# Redesigning a nanobody against a YolD-like protein

The target, a YolD-like family protein from Bacilli: MVNDRGTIKWTSIMMPEHIKLLNDMWEELERKEKPILDDQQKLEIGYKLQCAIKDDLTVEVKYFNDGDYLTAKEKLHMIDRQNIRLCDGREIPFDDVLDVYID

The starting nanobody: QVQLVESGGGLVQAGGSLRLSCAASGSLGFVLSRGWYRQAPGKQRELVAAILIADRIEYADSVKGRFTLSRDNAKNTVYLQMNSLKPEDTAVYYCNVRNWNNYWGQGTQVTVSS

Predicted complex (target, then binder):
Amino acid sequence: MVNDRGTIKWTSIMMPEHIKLLNDMWEELERKEKPILDDQQKLEIGYKLQCAIKDDLTVEVKYFNDGDYLTAKEKLHMIDRQNIRLCDGREIPFDDVLDVYID
Amino acid sequence: QVQLVESGGGLVQAGGSLRLSCAASGSLGFVLSRGWYRQAPGKQRELVAAILIADRIEYADSVKGRFTLSRDNAKNTVYLQMNSLKPEDTAVYYCNVRNWNNYWGQGTQVTVSS
């Protein structure tokens, strides 16, 4: 019943422990799949990363992490064969990068 | 579709030299890394040398100072100059191009006899 996103019209049934259980189930159902990037998206991400490392620019990197989309805004330290390494010490696997914004 | 054409492998005596070439056909677009891996019998495939983004070159510790990776952008070709070859360098050498896809050559045998 609570997985239905419609209007909740009953308040006497929603006890605190039931609300927590239903929210936990809802969060599990909201896990995201890793999207498949097309070739144009991949090309644009690559060129943005190349530009950012050469010009020492701050990037906003959207990436996949265990069912969530996360964002990091930081300067690039380096890009190795497998990872993007940010100046704050985070390492993001290149295959998990979803999008990159400069500025 | 990218095709990788390898050449330059063969048999050589220890202390000798070989030069491997890998020409790429088709458009590569963005390239994360480009270079060479090798696999000896009974061992895992390992990095030998790669040109990374921003033209940084990475070498395996076992080949530093002996192998030199270079490229000719006009010919869309990378070269691996292998000097002071040792029997432990014997392996199948694979050309590799990495973007979000992973392209491999067919491999070329390098055999270093003592």

The site combines helical target residues (Lys42, Ile45, Gly46, Gln50, Ile53, Phe94, Asp95) with strand residues Met78 and Ile79 and loop residues Asp80 and Arg81. The nanobody approaches it with all three CDRs, while its framework Tyr37 and Leu47 meet target Arg81. Numbering is sequential along each chain, not an antibody scheme.

All structures are modeled, and every verdict on binding is a prediction from the modeled interface rather than a measurement. Each candidate is built from, and compared with, the best design so far, the incumbent.

## 1. V31T and L32P

With V31T and L32P in CDR1, predicted affinity is essentially unchanged, and the starting design remains the incumbent. Binder position 31 has no steady contact either way, and Pro32 rests on target Phe94 as leucine did. Binder Phe30 gains target Leu49 and Gln50, and Ser33 settles against target Arg81, without net benefit.

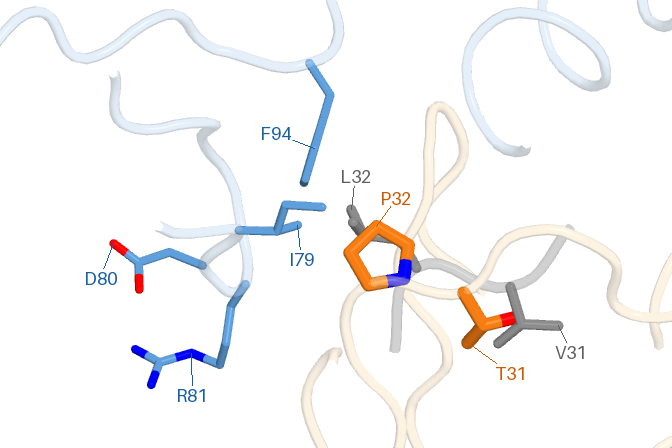
L32P and V31T near target Arg81 and Phe94, with old side chains gray, new ones orange and target residues blue. Each close-up shows one of several predicted models, with close polar atoms joined by dashes; only those that persist from model to model count as bonds in the text.

## 2. R98K and W100D

The CDR3 pair R98K and W100D is disfavored by the calculation. In the incumbent, Arg98 forms a salt bridge with target Asp95, and Trp100 lies against target Lys42, Ile45 and Phe94. The candidate cannot be placed reliably. Lysine keeps the charge, but aspartate is probably a poor replacement for a broad indole on this largely nonpolar surface.

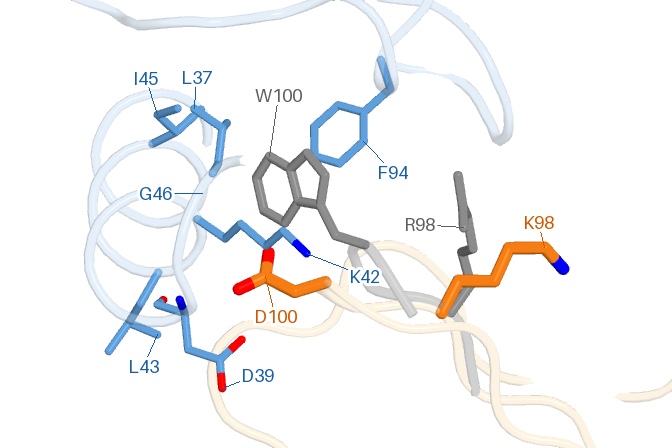
W100D and R98K, overlaid on the earlier pose, near target Lys42, Ile45 and Phe94.

## 3. A50G and L52Y

Combining A50G and L52Y in CDR2 is expected to reduce affinity. Binder Ala50 only grazes target Arg81, while Leu52 packs against it. No dependable pose emerges; tyrosine may crowd the arginine, or glycine may loosen the supporting strand.

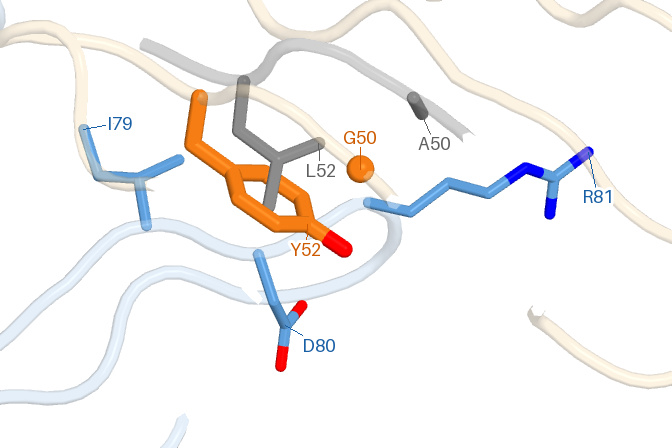
L52Y and A50G beside target Ile79, Asp80 and Arg81.

## 4. F30N and E58N

The calculation disfavors F30N with E58N. Binder Phe30 covers target Gly46 and Phe94, and Glu58 pairs with target Arg81. Asparagine supplies neither the ring nor the charge, so either loss could explain why the candidate has no well-defined pose.

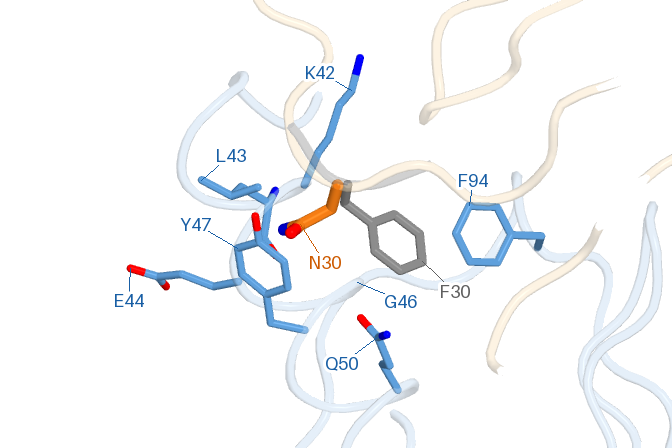
F30N, overlaid on the earlier pose, near target Gly46, Gln50 and Phe94.

## 5. G29E and L32D

G29E and L32D together are expected to reduce affinity, and the binding geometry becomes uncertain. Binder Gly29 has no steady contact, whereas Leu32 leans on target Phe94. Burying a carboxylate against that ring would be costly, though losing glycine could also strain CDR1.

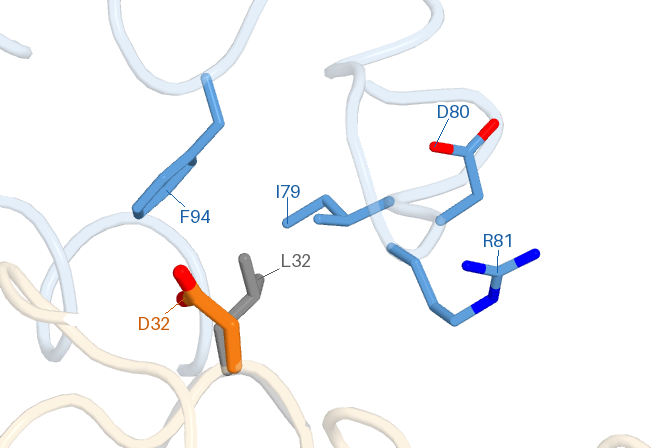
L32D, overlaid on the earlier pose, near target Arg81 and Phe94.

## 6. F30I and S33L

The candidate carrying F30I and S33L is disfavored, with no trustworthy pose. Branched isoleucine may fit over target Gly46 less well than the flat Phe30 ring. Binder Ser33 just brushes target Arg81, and there may be little room for leucine.

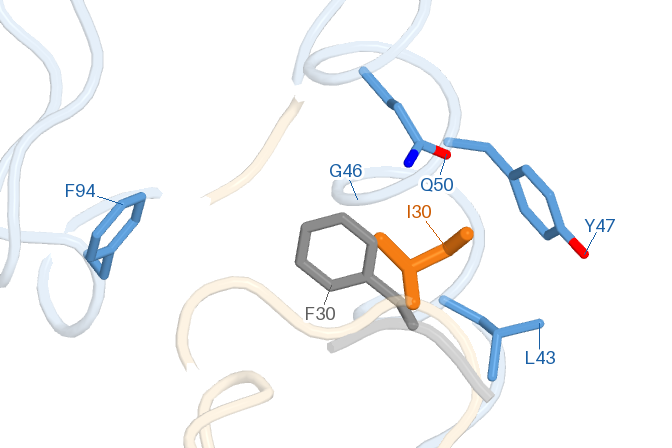
F30I near target Gly46, Gln50 and Phe94.

## 7. F30N and A50E

Pairing F30N with A50E is expected to reduce affinity. Asparagine again removes the ring from target Gly46 and Phe94. A glutamate near target Arg81 sounds attractive, but binder Glu58 already provides a counter-charge, and the model is too uncertain to show a new salt bridge.

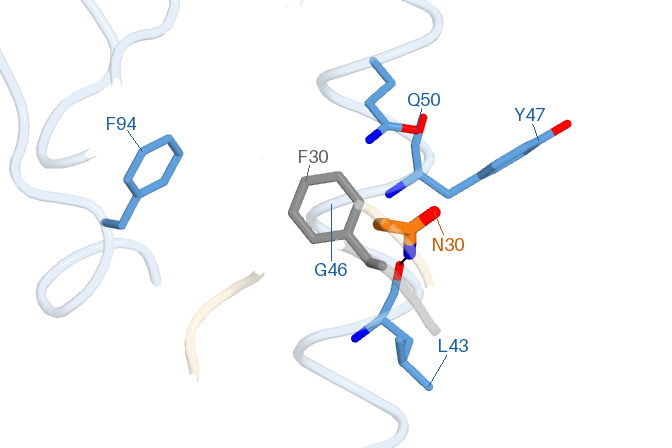
F30N with target Gly46, Tyr47 and Phe94.

## 8. F30Y and A50V

F30Y with A50V is disfavored by the calculation and yields no reliable complex. Tyrosine keeps the ring over target Gly46 but adds a hydroxyl, while valine adds bulk near target Arg81. Both sites may be tight, though these substitutions cannot be judged separately.

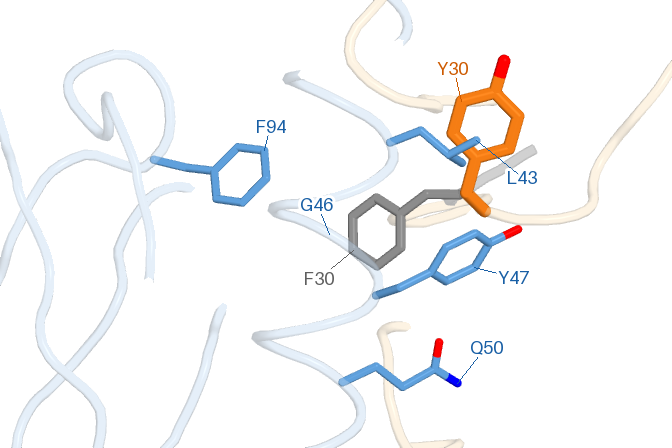
F30Y, overlaid on the earlier pose, near target Gly46, Tyr47 and Phe94.

## 9. I53V and A54G

I53V and A54G in CDR2 are expected to enhance affinity, and this candidate becomes the incumbent. Binder Val53 keeps isoleucine's contacts with target Gln50 and Ile79, and Gly54, like alanine, only skims target Ile53. Binder Phe30 gains target Gln50, while Trp100 stops packing against target Phe94. The trimmed loop may seat more comfortably, but the contacts offer no clear explanation.

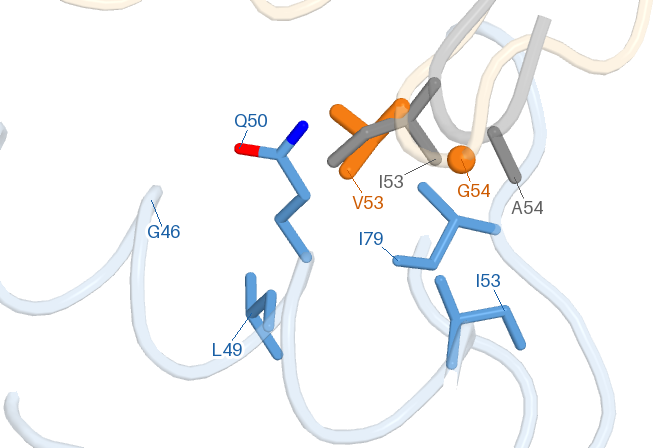
I53V and A54G near target Gln50, Ile53 and Ile79.

## 10. F30I and W100Y

The calculation strongly disfavors F30I with W100Y. In the incumbent, Phe30 spans target Leu43, Gly46, Tyr47 and Gln50, while Trp100 covers target Lys42 and Ile45 and hydrogen-bonds to the backbone of Phe94. The candidate has no convincing pose, plausibly because both substitutions shrink the surface laid along this helix.

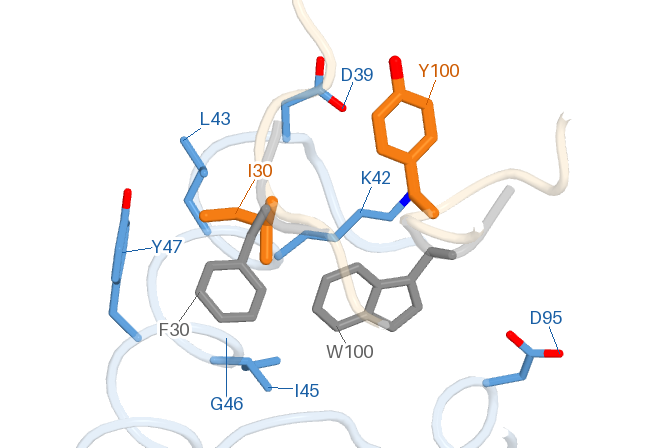
W100Y and F30I, overlaid on the earlier pose, near target Lys42, Ile45 and Gly46.

## 11. G54A and D55E

G54A with D55E is favored by the calculation and takes over as incumbent. The old residues graze target Ile53 and Lys54, respectively; the new ones touch nothing steadily. Elsewhere, binder Phe30 and Trp100 pack against target Phe94 and Leu32 reaches target Arg81, while Phe30 leaves target Tyr47 and Val53 leaves target Gln50. The benefit seems indirect, perhaps a small shift toward Phe94.

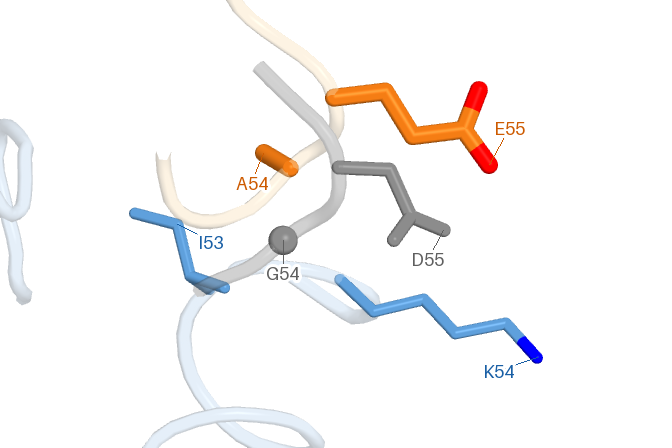
G54A and D55E near target Ile53 and Lys54.

## 12. R34W and A54G

R34W and A54G are expected to enhance affinity, and both carry forward in the new incumbent. Binder position 34 makes no steady target contact as either residue. Gly54 again brushes target Ile53, and binder Val53 now packs against that residue too. Tryptophan might help shape CDR1, but that is conjecture. Position 54 has now changed in both directions in favored candidates, so neither alanine nor glycine is clearly preferred.

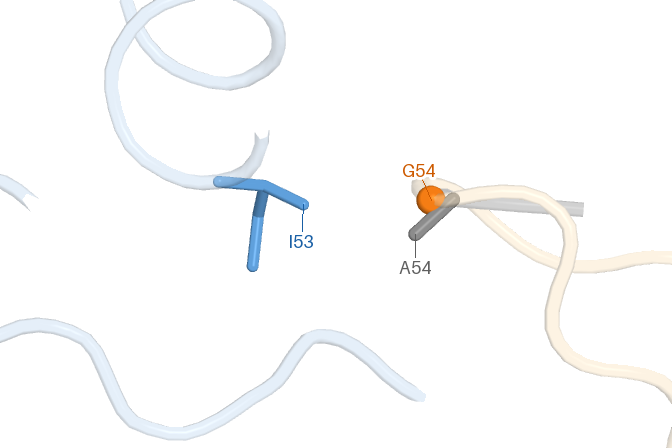
A54G beside target Ile53.

## 13. L32R and R98Y

A large drop in affinity is expected from L32R with R98Y, and the pose is unresolved. Binder Leu32 packs against target Arg81 and Phe94, so arginine there would bring like charges together. Tyrosine at 98, meanwhile, cannot form the salt bridge to target Asp95.

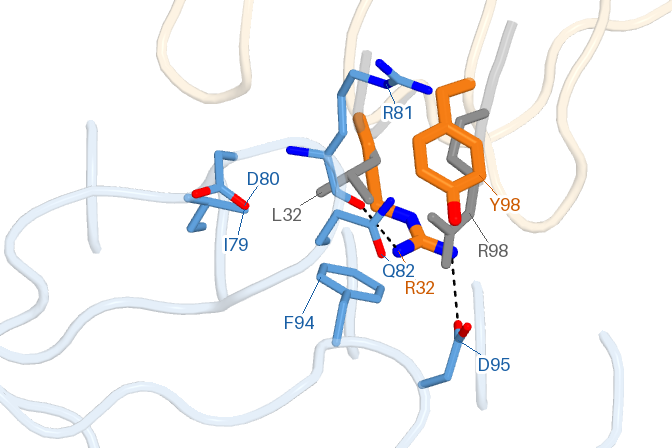
L32R and R98Y near target Arg81, Phe94 and Asp95.

## 14. L52F and E58P

L52F with E58P is heavily disfavored and cannot be placed with confidence. Binder Leu52 fits against target Asp80 and Arg81, where phenylalanine, like tyrosine earlier, may be too bulky. Proline removes Glu58's charge pairing with Arg81 and could distort the binder's strand.

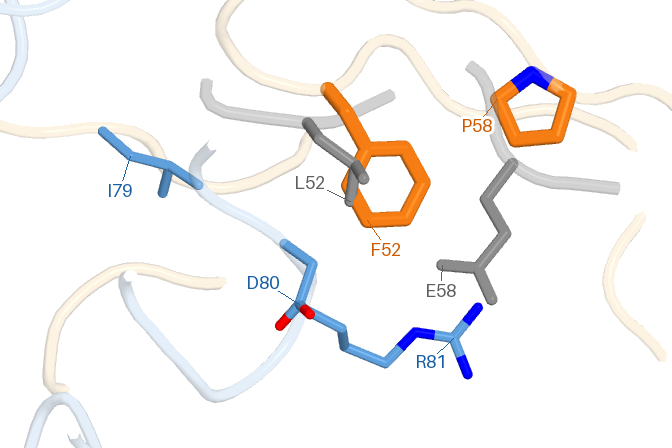
L52F and E58P beside target Asp80 and Arg81.

## 15. L32P and V53I

Together, L32P and V53I are expected to reduce affinity sharply. Binder Pro32 keeps target Phe94 but trades Arg81 for Ile79. Isoleucine at binder position 53 keeps only target Ile79, losing Gln50 and Ile53, and binder Leu52 leaves target Asp80. New contacts, including a hydrogen bond from binder Arg56 to the target's Ile79 backbone, do not compensate. Proline was tolerated in candidate 1, which casts suspicion on V53I, although the background differs.

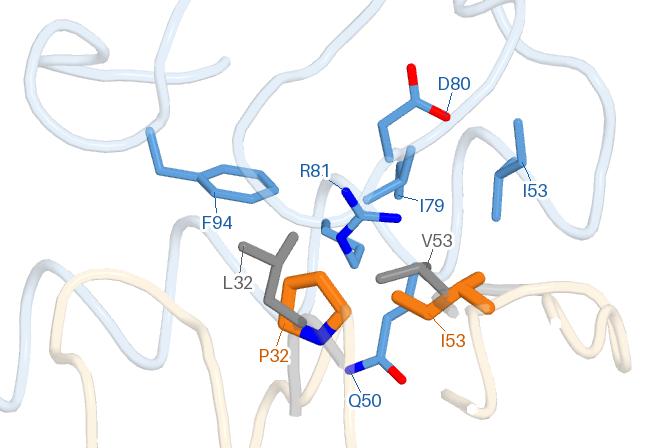
L32P and V53I near target Gln50, Ile53, Ile79 and Phe94.

## 16. L32R and R56L

The calculation strongly disfavors L32R with R56L and finds no dependable pose. Arginine at 32 again risks repulsion from target Arg81. Binder Arg56 lies against target Met78; leucine suits methionine chemically, but may lack the reach.

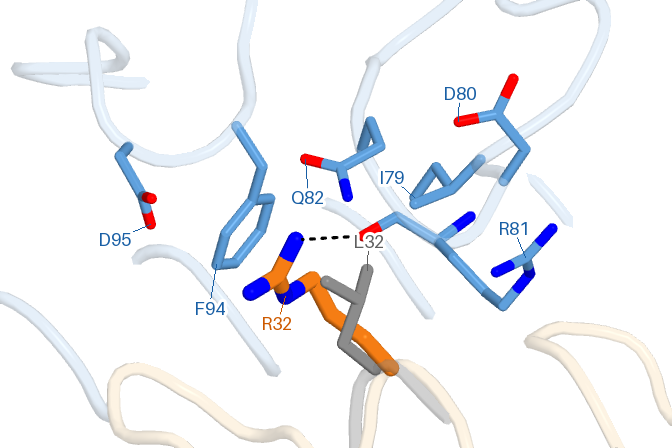
L32R near target Arg81, Phe94 and Asp95.

## 17. W34R and V53I

Reverting two positions with W34R and V53I is expected to reduce affinity greatly. Binder position 34 still has no steady contact. The restored isoleucine holds target Gln50 and Ile79 but loses target Ile53. Binder Phe30 slips off target Gln50 and Phe94, and Leu32 off target Arg81, despite new hydrogen bonds from Arg56 and Trp100 to the target backbone. The larger residue at 53 may disturb the seating, but position 34 could also contribute.

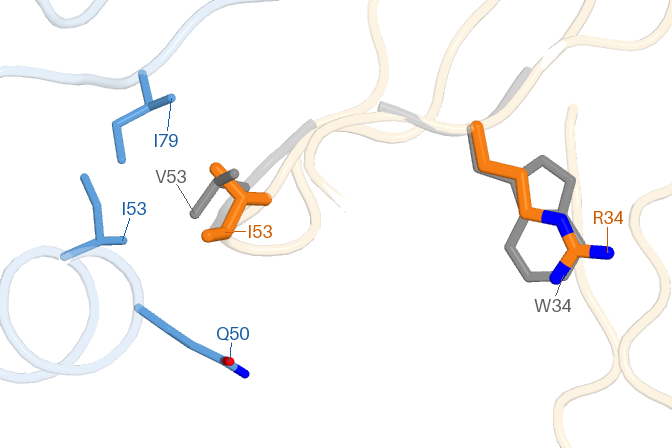
V53I and W34R, with target Gln50, Ile53 and Ile79.

## 18. L32F and A50P

L32F with A50P is strongly disfavored by the calculation. Binder Phe32 keeps target Phe94 and exchanges Arg81 for Ile79, while Pro50 presses on the arginine that alanine only grazed. Several contacts appear elsewhere, but binder Phe30 loses target Phe94 and Val53 loses target Ile53. The added bulk may displace better-fitting contacts.

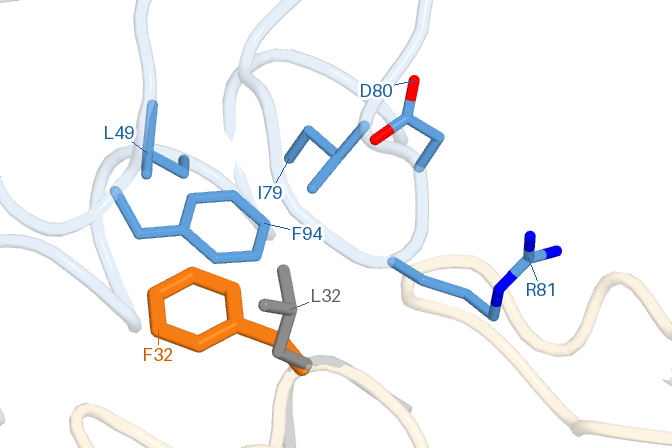
L32F near target Ile79, Arg81 and Phe94.

## The final design and what the target asks for

Candidate 12 is the best overall, with a confidently modeled interface and far better predicted binding than the start. It carries R34W, I53V, A54G and D55E.

Its sequence: QVQLVESGGGLVQAGGSLRLSCAASGSLGFVLSWGWYRQAPGKQRELVAAILVGERIEYADSVKGRFTLSRDNAKNTVYLQMNSLKPEDTAVYYCNVRNWNNYWGQGTQVTVSS

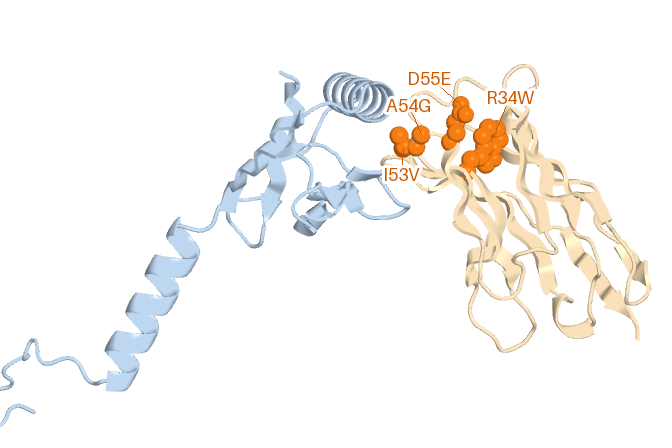
The final complex, with target pale blue, binder pale orange and side chains that differ from the start as orange spheres.

The predictions favor nonpolar packing around target Phe94: binder Phe30 over Gly46, Gln50 and Phe94, Trp100 across Lys42, Ile45 and Phe94, and a medium aliphatic residue, Leu32, between Phe94 and Arg81. Target Arg81 is the other hub, held by binder Glu58's salt bridge, Tyr37's hydrogen bond and the packing of Leu47 and Leu52. Binder Arg98 complements target Asp95, and Arg56 covers target Met78. Compact valine at binder position 53 appears to suit target Gln50, Ile53 and Ile79.

The calculation disfavors candidates that replace Phe30 or Trp100, put a charge at 32, add bulk at 50 or 52, or remove either salt bridge. Because substitutions come in pairs, these single-position preferences remain inferences. The predicted gains come from keeping those anchors and adjusting the CDR2 tip and the noncontacting position 34.